Our target is a Uma2 family endonuclease from Streptomycetaceae, possibly a single domain of it: MESEQPRTVEQVQGLVSWIGAGRKLTQTGKVTLADARALVALLETGDTIDPAIGDRTFKTKSSQELYHLNLLVEWAKAARLLRVGSGRLVPVKKNARVLEDPERILDVLFEALPRIGEAVPSEVAAVAVELVSPSSPENDWVGKVRDYPLMGIPLYLLIDARQKTVTLFSRPDSTKYHRREDIEFGETLHIPEPFDFDLITTELLPY

The starting nanobody, numbered sequentially like the target: EVQLVESGGGVVQPGGSLRLSCVASRITRIPLLMAWYRQTPGNQRDWLATITVNGGTDYADSVKGRFTVSRDNAKNTVYLQMNSLRPEDTALYYCRDSIKNYWGQGTLVTVSS

Predicted structure:
Amino acid sequence: MESEQPRTVEQVQGLVSWIGAGRKLTQTGKVTLADARALVALLETGDTIDPAIGDRTFKTKSSQELYHLNLLVEWAKAARLLRVGSGRLVPVKKNARVLEDPERILDVLFEALPRIGEAVPSEVAAVAVELVSPSSPENDWVGKVRDYPLMGIPLYLLIDARQKTVTLFSRPDSTKYHRREDIEFGETLHIPEPFDFDLITTELLPY
Amino acid sequence: EVQLVESGGGVVQPGGSLRLSCVASRITRIPLLMAWYRQTPGNQRDWLATITVNGGTDYADSVKGRFTVSRDNAKNTVYLQMNSLRPEDTALYYCRDSIKNYWGQGTLVTVSS
């Protein structure tokens, strides 16, 4: 009996495994370039190190330039699988067994999604999650739908408790999102790359 | 597709020792998180030990101090050293790639006098 986990879930699990008992961070609290090179290769994050444009090579100077790797690190921290302590990235011991439980790991990573959007600088925001404001719903439904693709935010997840719907906007270009998927509460929504997992909306707490 | 093959099972007297091996083949990357489980008839598989890609380990309370998991990344092999074996350790032992969720077919360990 085979079970396929989403690739991004496997990447987070692999990151936590690779960190082991802990890895030193830079003075600015980032993964070192040496560790980042190892992780990009091992996890196949898709980041390009020392990119070539034409006949010139642009040397990567900090791991924070590696968009996908930074997303995985912030997701693991938001999920409380990793934490920062004393200049090191270390595992959260009480949560170590989550890595062995396929259903629990998905729940933990999903529950962490809103914390990524709040804690991560704009350059690493891979998803915006909004609860529709009762006082100004047009900002969430019109303003942000217009503005977020211009800001390069690849996924916009909009939760409307009054309508009891979840809407995912995706596939942005420089002007707009080209894909919209609507579901009602109680249905399952697939969250695409970079997260690549199914959201079970019956566990959402509308406000 | 990863293939996991356990070996080293057999019959041993109480108090004895046994070393299991799990060889991973058909891989493109070293296995990132490996675990040992065991199963008796009619029961779920019980987790025993986990080993990370960098050699970090964790154990179930029932085997801590008696079992040791290790790995040789050059050989893509994970080991389970089992000491002070008891009749209740009799089971089918599986290795698992916990991330890819692949299982071996198991190796039988019987502890009896």

Every structure and binding effect here was computed rather than measured.

## Variant 1: V53N and N54D

We begin in CDR2, where V53N with N54D was predicted to destabilize the complex. In the parent sequence, binder V53 had made a backbone hydrogen bond with target S17 and rested against target W18, whose backbone bonded to binder N54. The variant could not be placed reliably, so its contacts offered no explanation, and the parent sequence stayed.

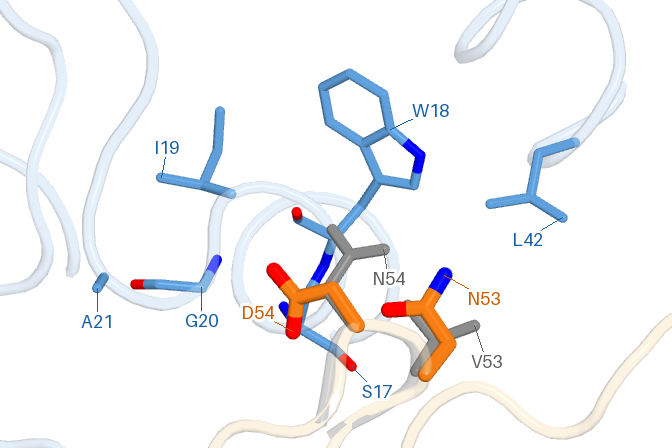
V53N and N54D overlaid on the parent pose near target S17, W18 and A21, with old side chains gray, new ones orange and target residues blue. Only one of the repeated predictions is pictured each time, with dashes for its possible hydrogen bonds; a bond that most other predictions lack is treated as absent in the text.

## Variant 2: A35R and V53I

A35R with V53I gave a predicted loss. Binder A35 had only grazed target E100, while V53 had met target S17 and W18. Arginine might suit a nearby glutamate, but it needs far more room than alanine. With the new pose uncertain, crowding was only a guess.

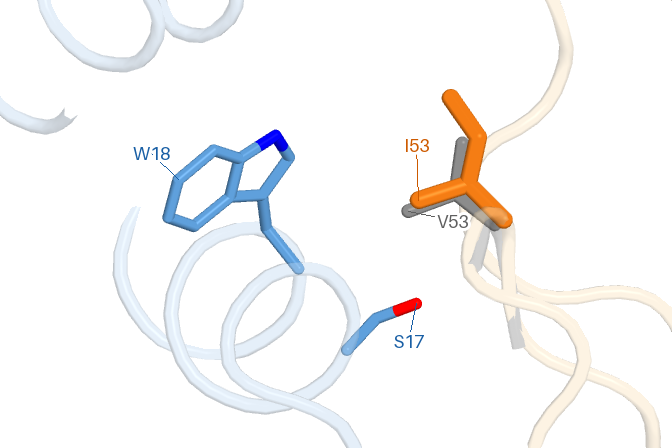
V53I overlaid on the parent pose beside target S17 and W18.

## Variant 3: V53I and S98R

V53I returned alongside S98R, and predicted binding was weaker. The binder's small S98 had hydrogen-bonded to target E100, and a long arginine may have fitted poorly despite its complementary charge. No dependable structure emerged, and V53I could also have contributed.

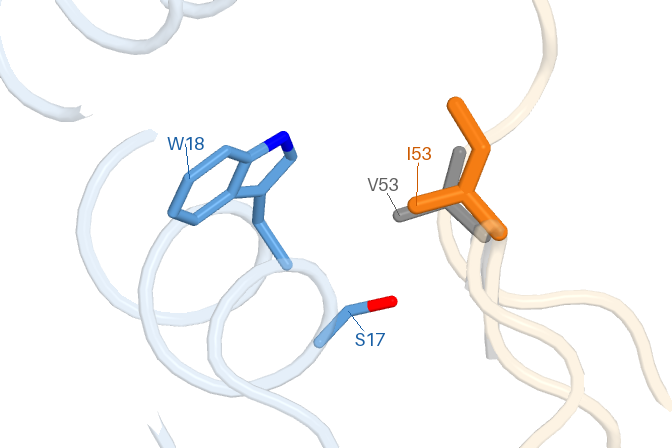
V53I superimposed on the parent pose, with target S17 and W18.

## Variant 4: R29Y and L33K

Over in CDR1, R29Y plus L33K was predicted to be harmful. Binder R29 had formed a salt bridge with target E44, which tyrosine cannot do. Binder L33 had lain against target S17 and L99, a partly nonpolar setting that may disfavor lysine's charge. The new contacts were unresolved.

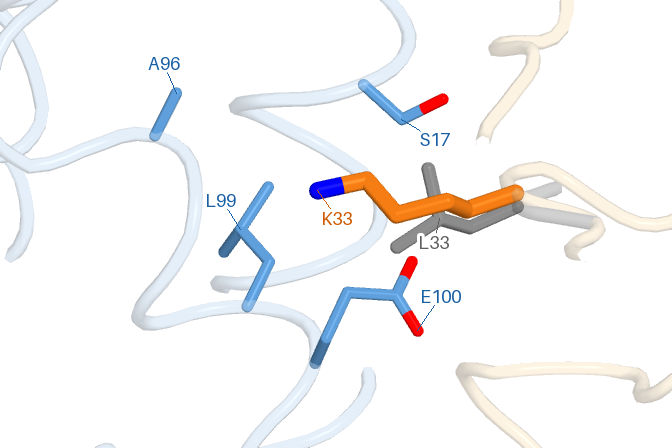
L33K overlaid on the parent pose near target S17, L99 and E100.

## Variant 5: L32M, K100R and N101S

Together, L32M, K100R and N101S weakened predicted binding. Binder L32 had touched target G14 and L42, K100 had paired with target E10, and N101 had just brushed target S3. These edits largely preserved chemical character, and without a trustworthy pose the loss went unexplained.

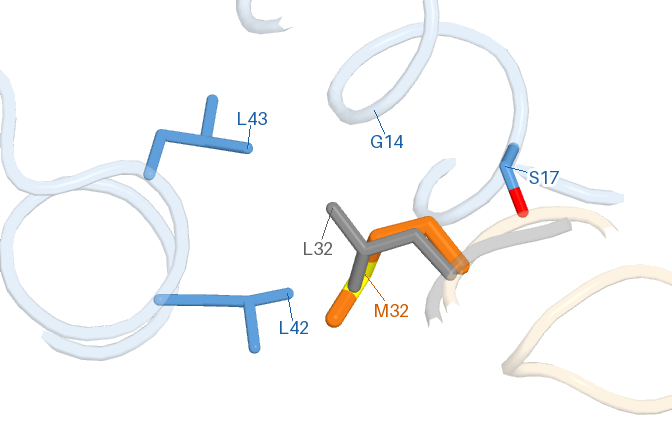
L32M overlaid on the parent pose among target G14, S17 and L42.

## Variant 6: S98M and Y102K

In CDR3, S98M with Y102K was predicted to destabilize the complex. Methionine removed the hydroxyl available to bond with target E100, and lysine replaced a ring that had leaned on target E2. Either could have mattered, though the variant's placement was unclear.

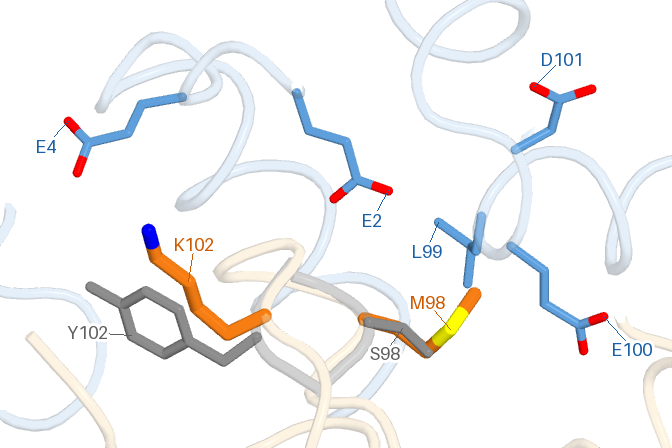
S98M and Y102K with target E2, L99 and E100.

## Variant 7: L32M and Y102F

L32M with Y102F was predicted to be harmless, leaving things about level. Methionine may have substituted for leucine near target G14 and L42, while phenylalanine kept a ring available for target E2. The pose was too uncertain to confirm this, and the parent sequence was retained.

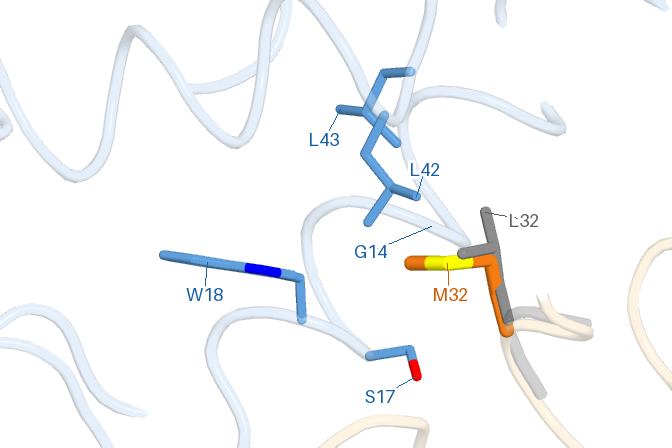
L32M with target G14, S17, W18 and L42.

## Variant 8: R29Y, T52Y and S98Y

Introducing tyrosines through R29Y, T52Y and S98Y brought a predicted loss. The binder gave up its charged partner for target E44, and rings replaced small side chains beside target S17 and E100. Lost charge pairing or crowding seemed plausible, but no reliable model distinguished them.

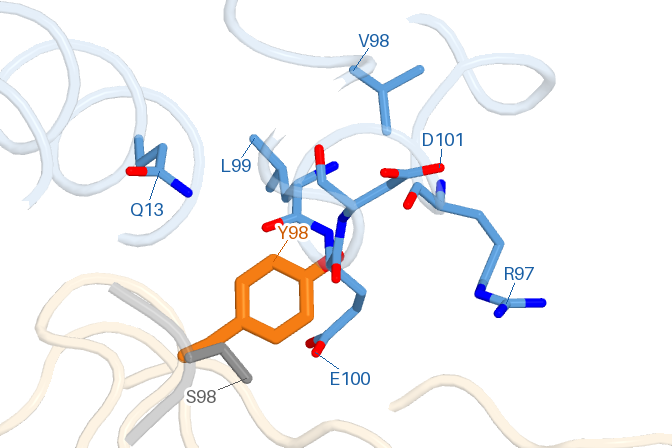
S98Y overlaid on the parent pose near target Q13, L99 and E100.

## Variant 9: N54W, R96Y and I99Q

Predicted binding was weaker with N54W, R96Y and I99Q. Binder R96 had held target E100 through a salt bridge and a bond to its backbone, so losing that arginine was a reasonable suspect. But the other edits altered partners of target W18, E10 and Q13, and the resulting arrangement was unknown.

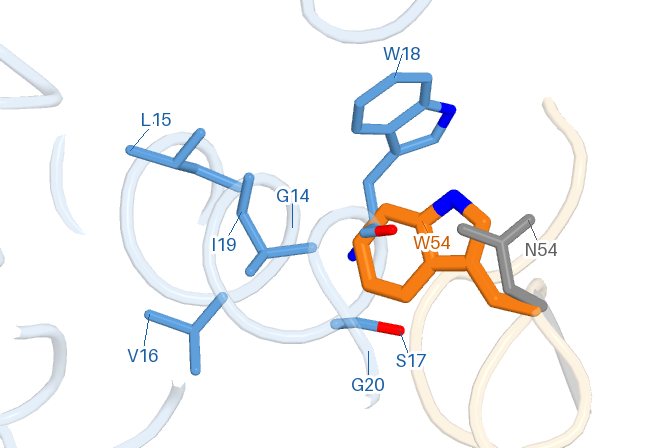
N54W overlaid on the parent pose beside target S17, W18 and G20.

## Variant 10: L33Q, T50H and N101H

L33Q, T50H and N101H were jointly predicted to be harmful. Binder L33 had offered a nonpolar surface to target L99, and T50 had hydrogen-bonded to target E100. Glutamine's polarity or histidine's bulk may have disturbed those contacts, although no clear pose showed it. The starting nanobody remained the parent sequence.

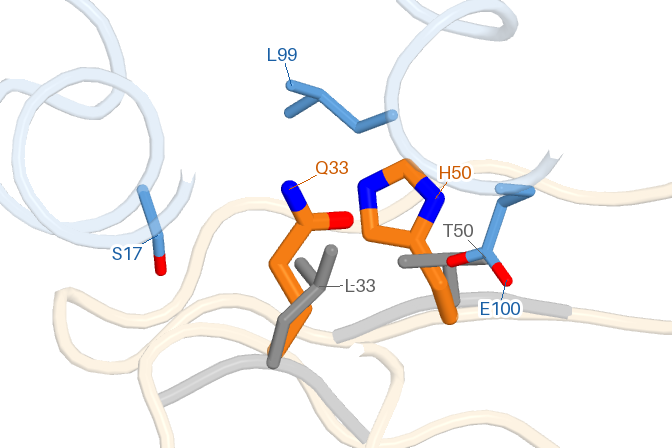
L33Q and T50H overlaid on the parent pose near target S17, L99 and E100.

## Variant 11: P31L, T52L and V53N

P31L, T52L and V53N together were predicted to stabilize the complex. Binder L52 kept threonine's contact with target S17 and also reached target A96, as a longer nonpolar side chain might. Binder N53 added a backbone-to-backbone hydrogen bond with target S17, though valine's contact with W18 went. Binder position 31 had no persistent contact before or after.

Elsewhere, binder L33, W47 and T50 gained packing against target Q13, E100 and A96, respectively, while binder L32 and K100 lost theirs against target L42 and E10. No single edit could take the credit, and all three entered the parent sequence.

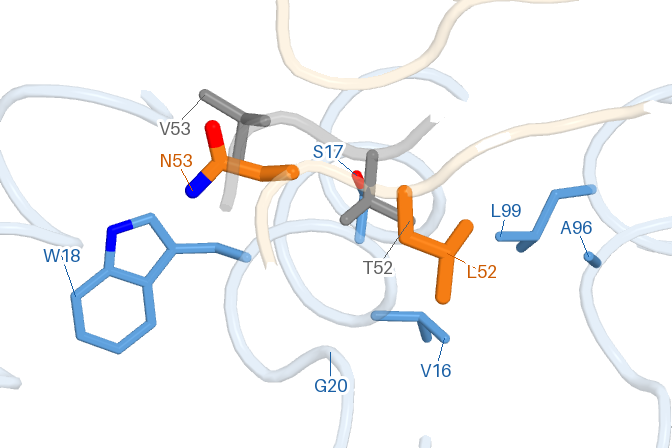
T52L and V53N with target S17, W18 and A96.

## Variant 12: L32F, L33F and L52D

Against this new parent sequence, L32F, L33F and L52D gave a large predicted loss. The binder's leucines had covered target G14 and W18, then Q13, S17 and L99, and finally S17 and A96. Rings may have been too bulky, or aspartate too costly to bury; the variant had no settled pose to tell us.

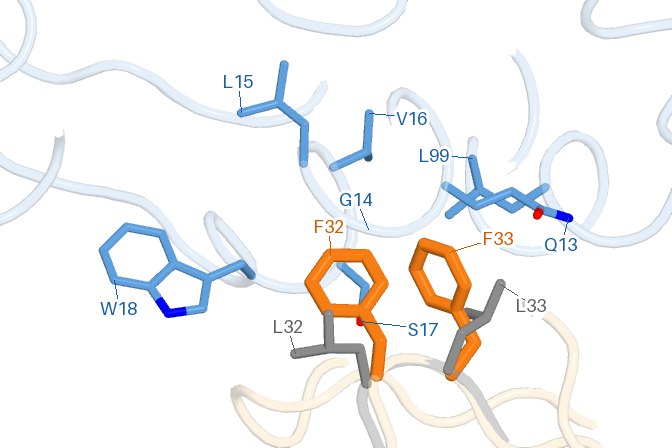
L32F and L33F overlaid on the parent pose near target G14, S17, W18 and L99.

## Variant 13: R29D, L32G and L52H

With R29D, L32G and L52H, predicted binding was much weaker. Binder R29 had no lasting contact in this parent sequence. Glycine, however, removed the side chain that met target G14 and W18, and histidine brought polarity to the position facing target A96. Poorer packing was a possible cause, unconfirmed by any reliable structure.

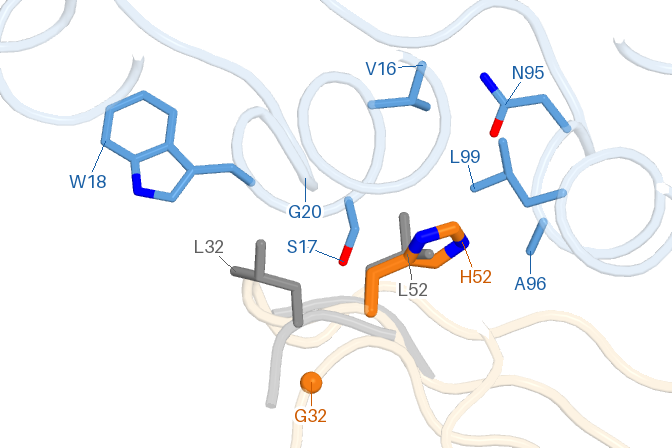
L32G and L52H overlaid on the parent pose near target S17, W18 and A96.

## Variant 14: N54H and I99N

N54H plus I99N was predicted to be very harmful. Binder N54 had bonded to the backbone of target W18, and I99 had nestled against target E10 and Q13. Even polar residues offer carbon stems for packing, which asparagine may cover less well than isoleucine. The new geometry remained uncertain.

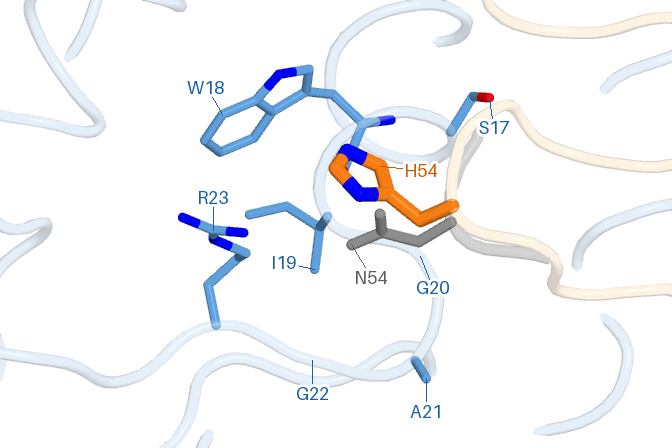
N54H overlaid on the parent pose beside target W18, G20 and A21.

## Variant 15: I30L and L33E

I30L and L33E were predicted to destabilize the complex strongly. Binder I30 had touched target L42, while L33 had sat against target Q13, S17 and L99. Although this variant could not be positioned with confidence, burying glutamate there looked costly. Every replacement of L33 had accompanied a predicted loss, but always alongside other edits.

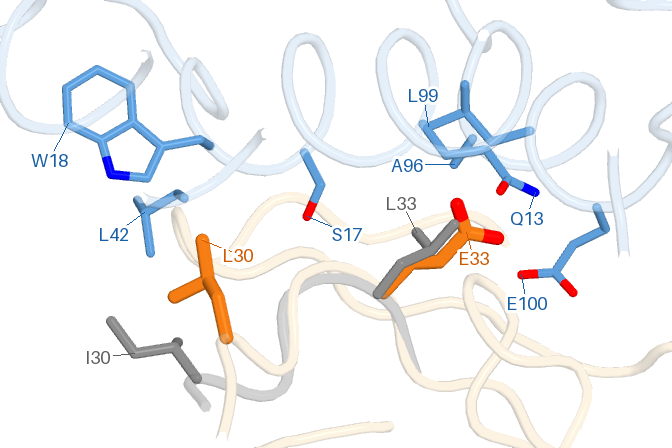
I30L and L33E overlaid on the parent pose near target Q13, S17, L42 and L99.

## Variant 16: I30G and N54D

I30G with N54D produced a large predicted gain. Binder D54 traded asparagine's bond to the target W18 backbone for one to the A21 backbone, and settled against target G20. A carboxylate is well suited to accepting a hydrogen bond from a loop's backbone amide.

Binder G30 gave up contact with target L42, but R29 and L32 took it up, and R29 also lay against target E44. Perhaps glycine let CDR1 rearrange. Meanwhile, binder L32 left target G14, L33 left target S17, and N53 lost its backbone-to-backbone bond.

Recall that N54D had accompanied a predicted loss in variant 1, so its value may depend on its neighbors, or I30G may have driven the gain. Both edits joined the parent sequence.

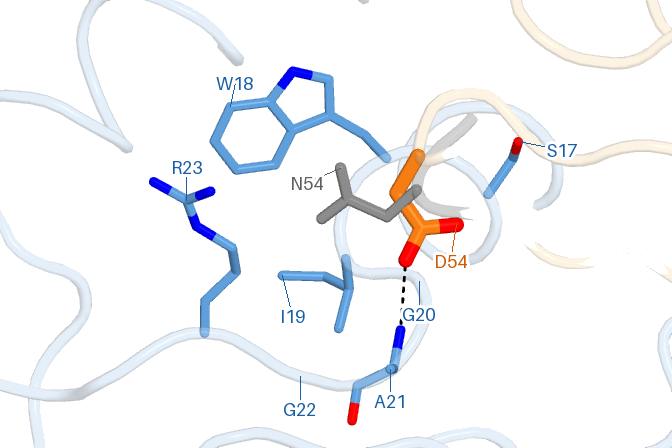
N54D with target W18, G20 and A21.

## Variant 17: R29P, D54P and N101T

R29P, D54P and N101T made predicted binding far weaker. Binder R29 had formed a salt bridge with target E44, D54 had bonded to target A21, and N101 had engaged target E2, S3 and Q5. Proline lacks those charged groups and restricts the backbone, which may explain the result, though no credible pose emerged. These edits were dropped.

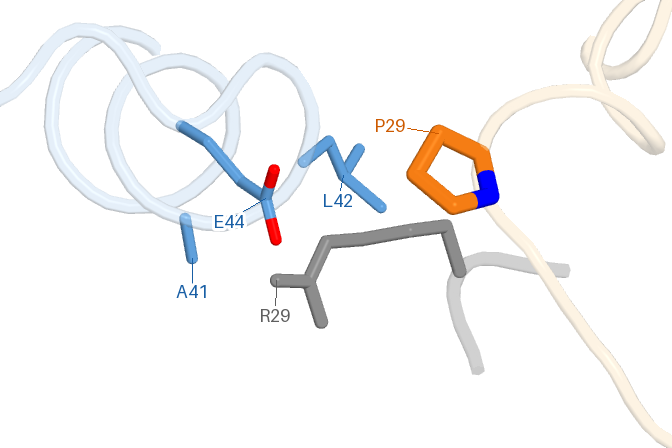
R29P overlaid on the parent pose near target A41, L42 and E44.

## What the predictions favor

The best design was variant 16, which carried I30G, P31L, T52L, V53N and N54D and was predicted to bind far more strongly than the start: EVQLVESGGGVVQPGGSLRLSCVASRITRGLLLMAWYRQTPGNQRDWLATILNDGGTDYADSVKGRFTVSRDNAKNTVYLQMNSLRPEDTALYYCRDSIKNYWGQGTLVTVSS

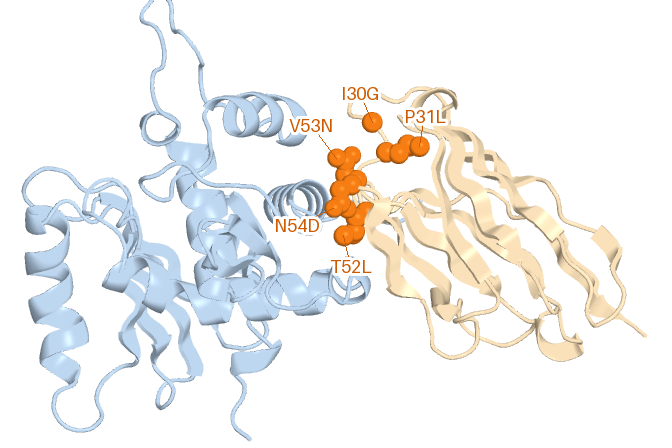
The whole final complex, with the target pale blue, the binder pale orange and side chains that differ from the start as orange spheres.

So what does this target want? The predictions favored polar partners around target E100: arginine at binder position 96, with hydroxyls from Y37, T50 and S98. Binder R29, R45 and K100 supplied positive charges for target E44, E2 and E10, while D58 and N101 bonded to the target's backbone.

For packing, they favored aliphatic side chains: binder L32 against target L42, L33 against target Q13 and L99, L52 against target S17 and A96, and I99 against target E10 and Q13. Compact, polar N53 and D54 suited the target's S17 to A21 stretch, in the company of binder G30 and L52.

Because edits always came in groups, the cautions are inferences too. The predictions argued against bulk at binder position 98, charged, polar or aromatic replacements for L33, removing the charge of R96, and prolines at 29 and 54.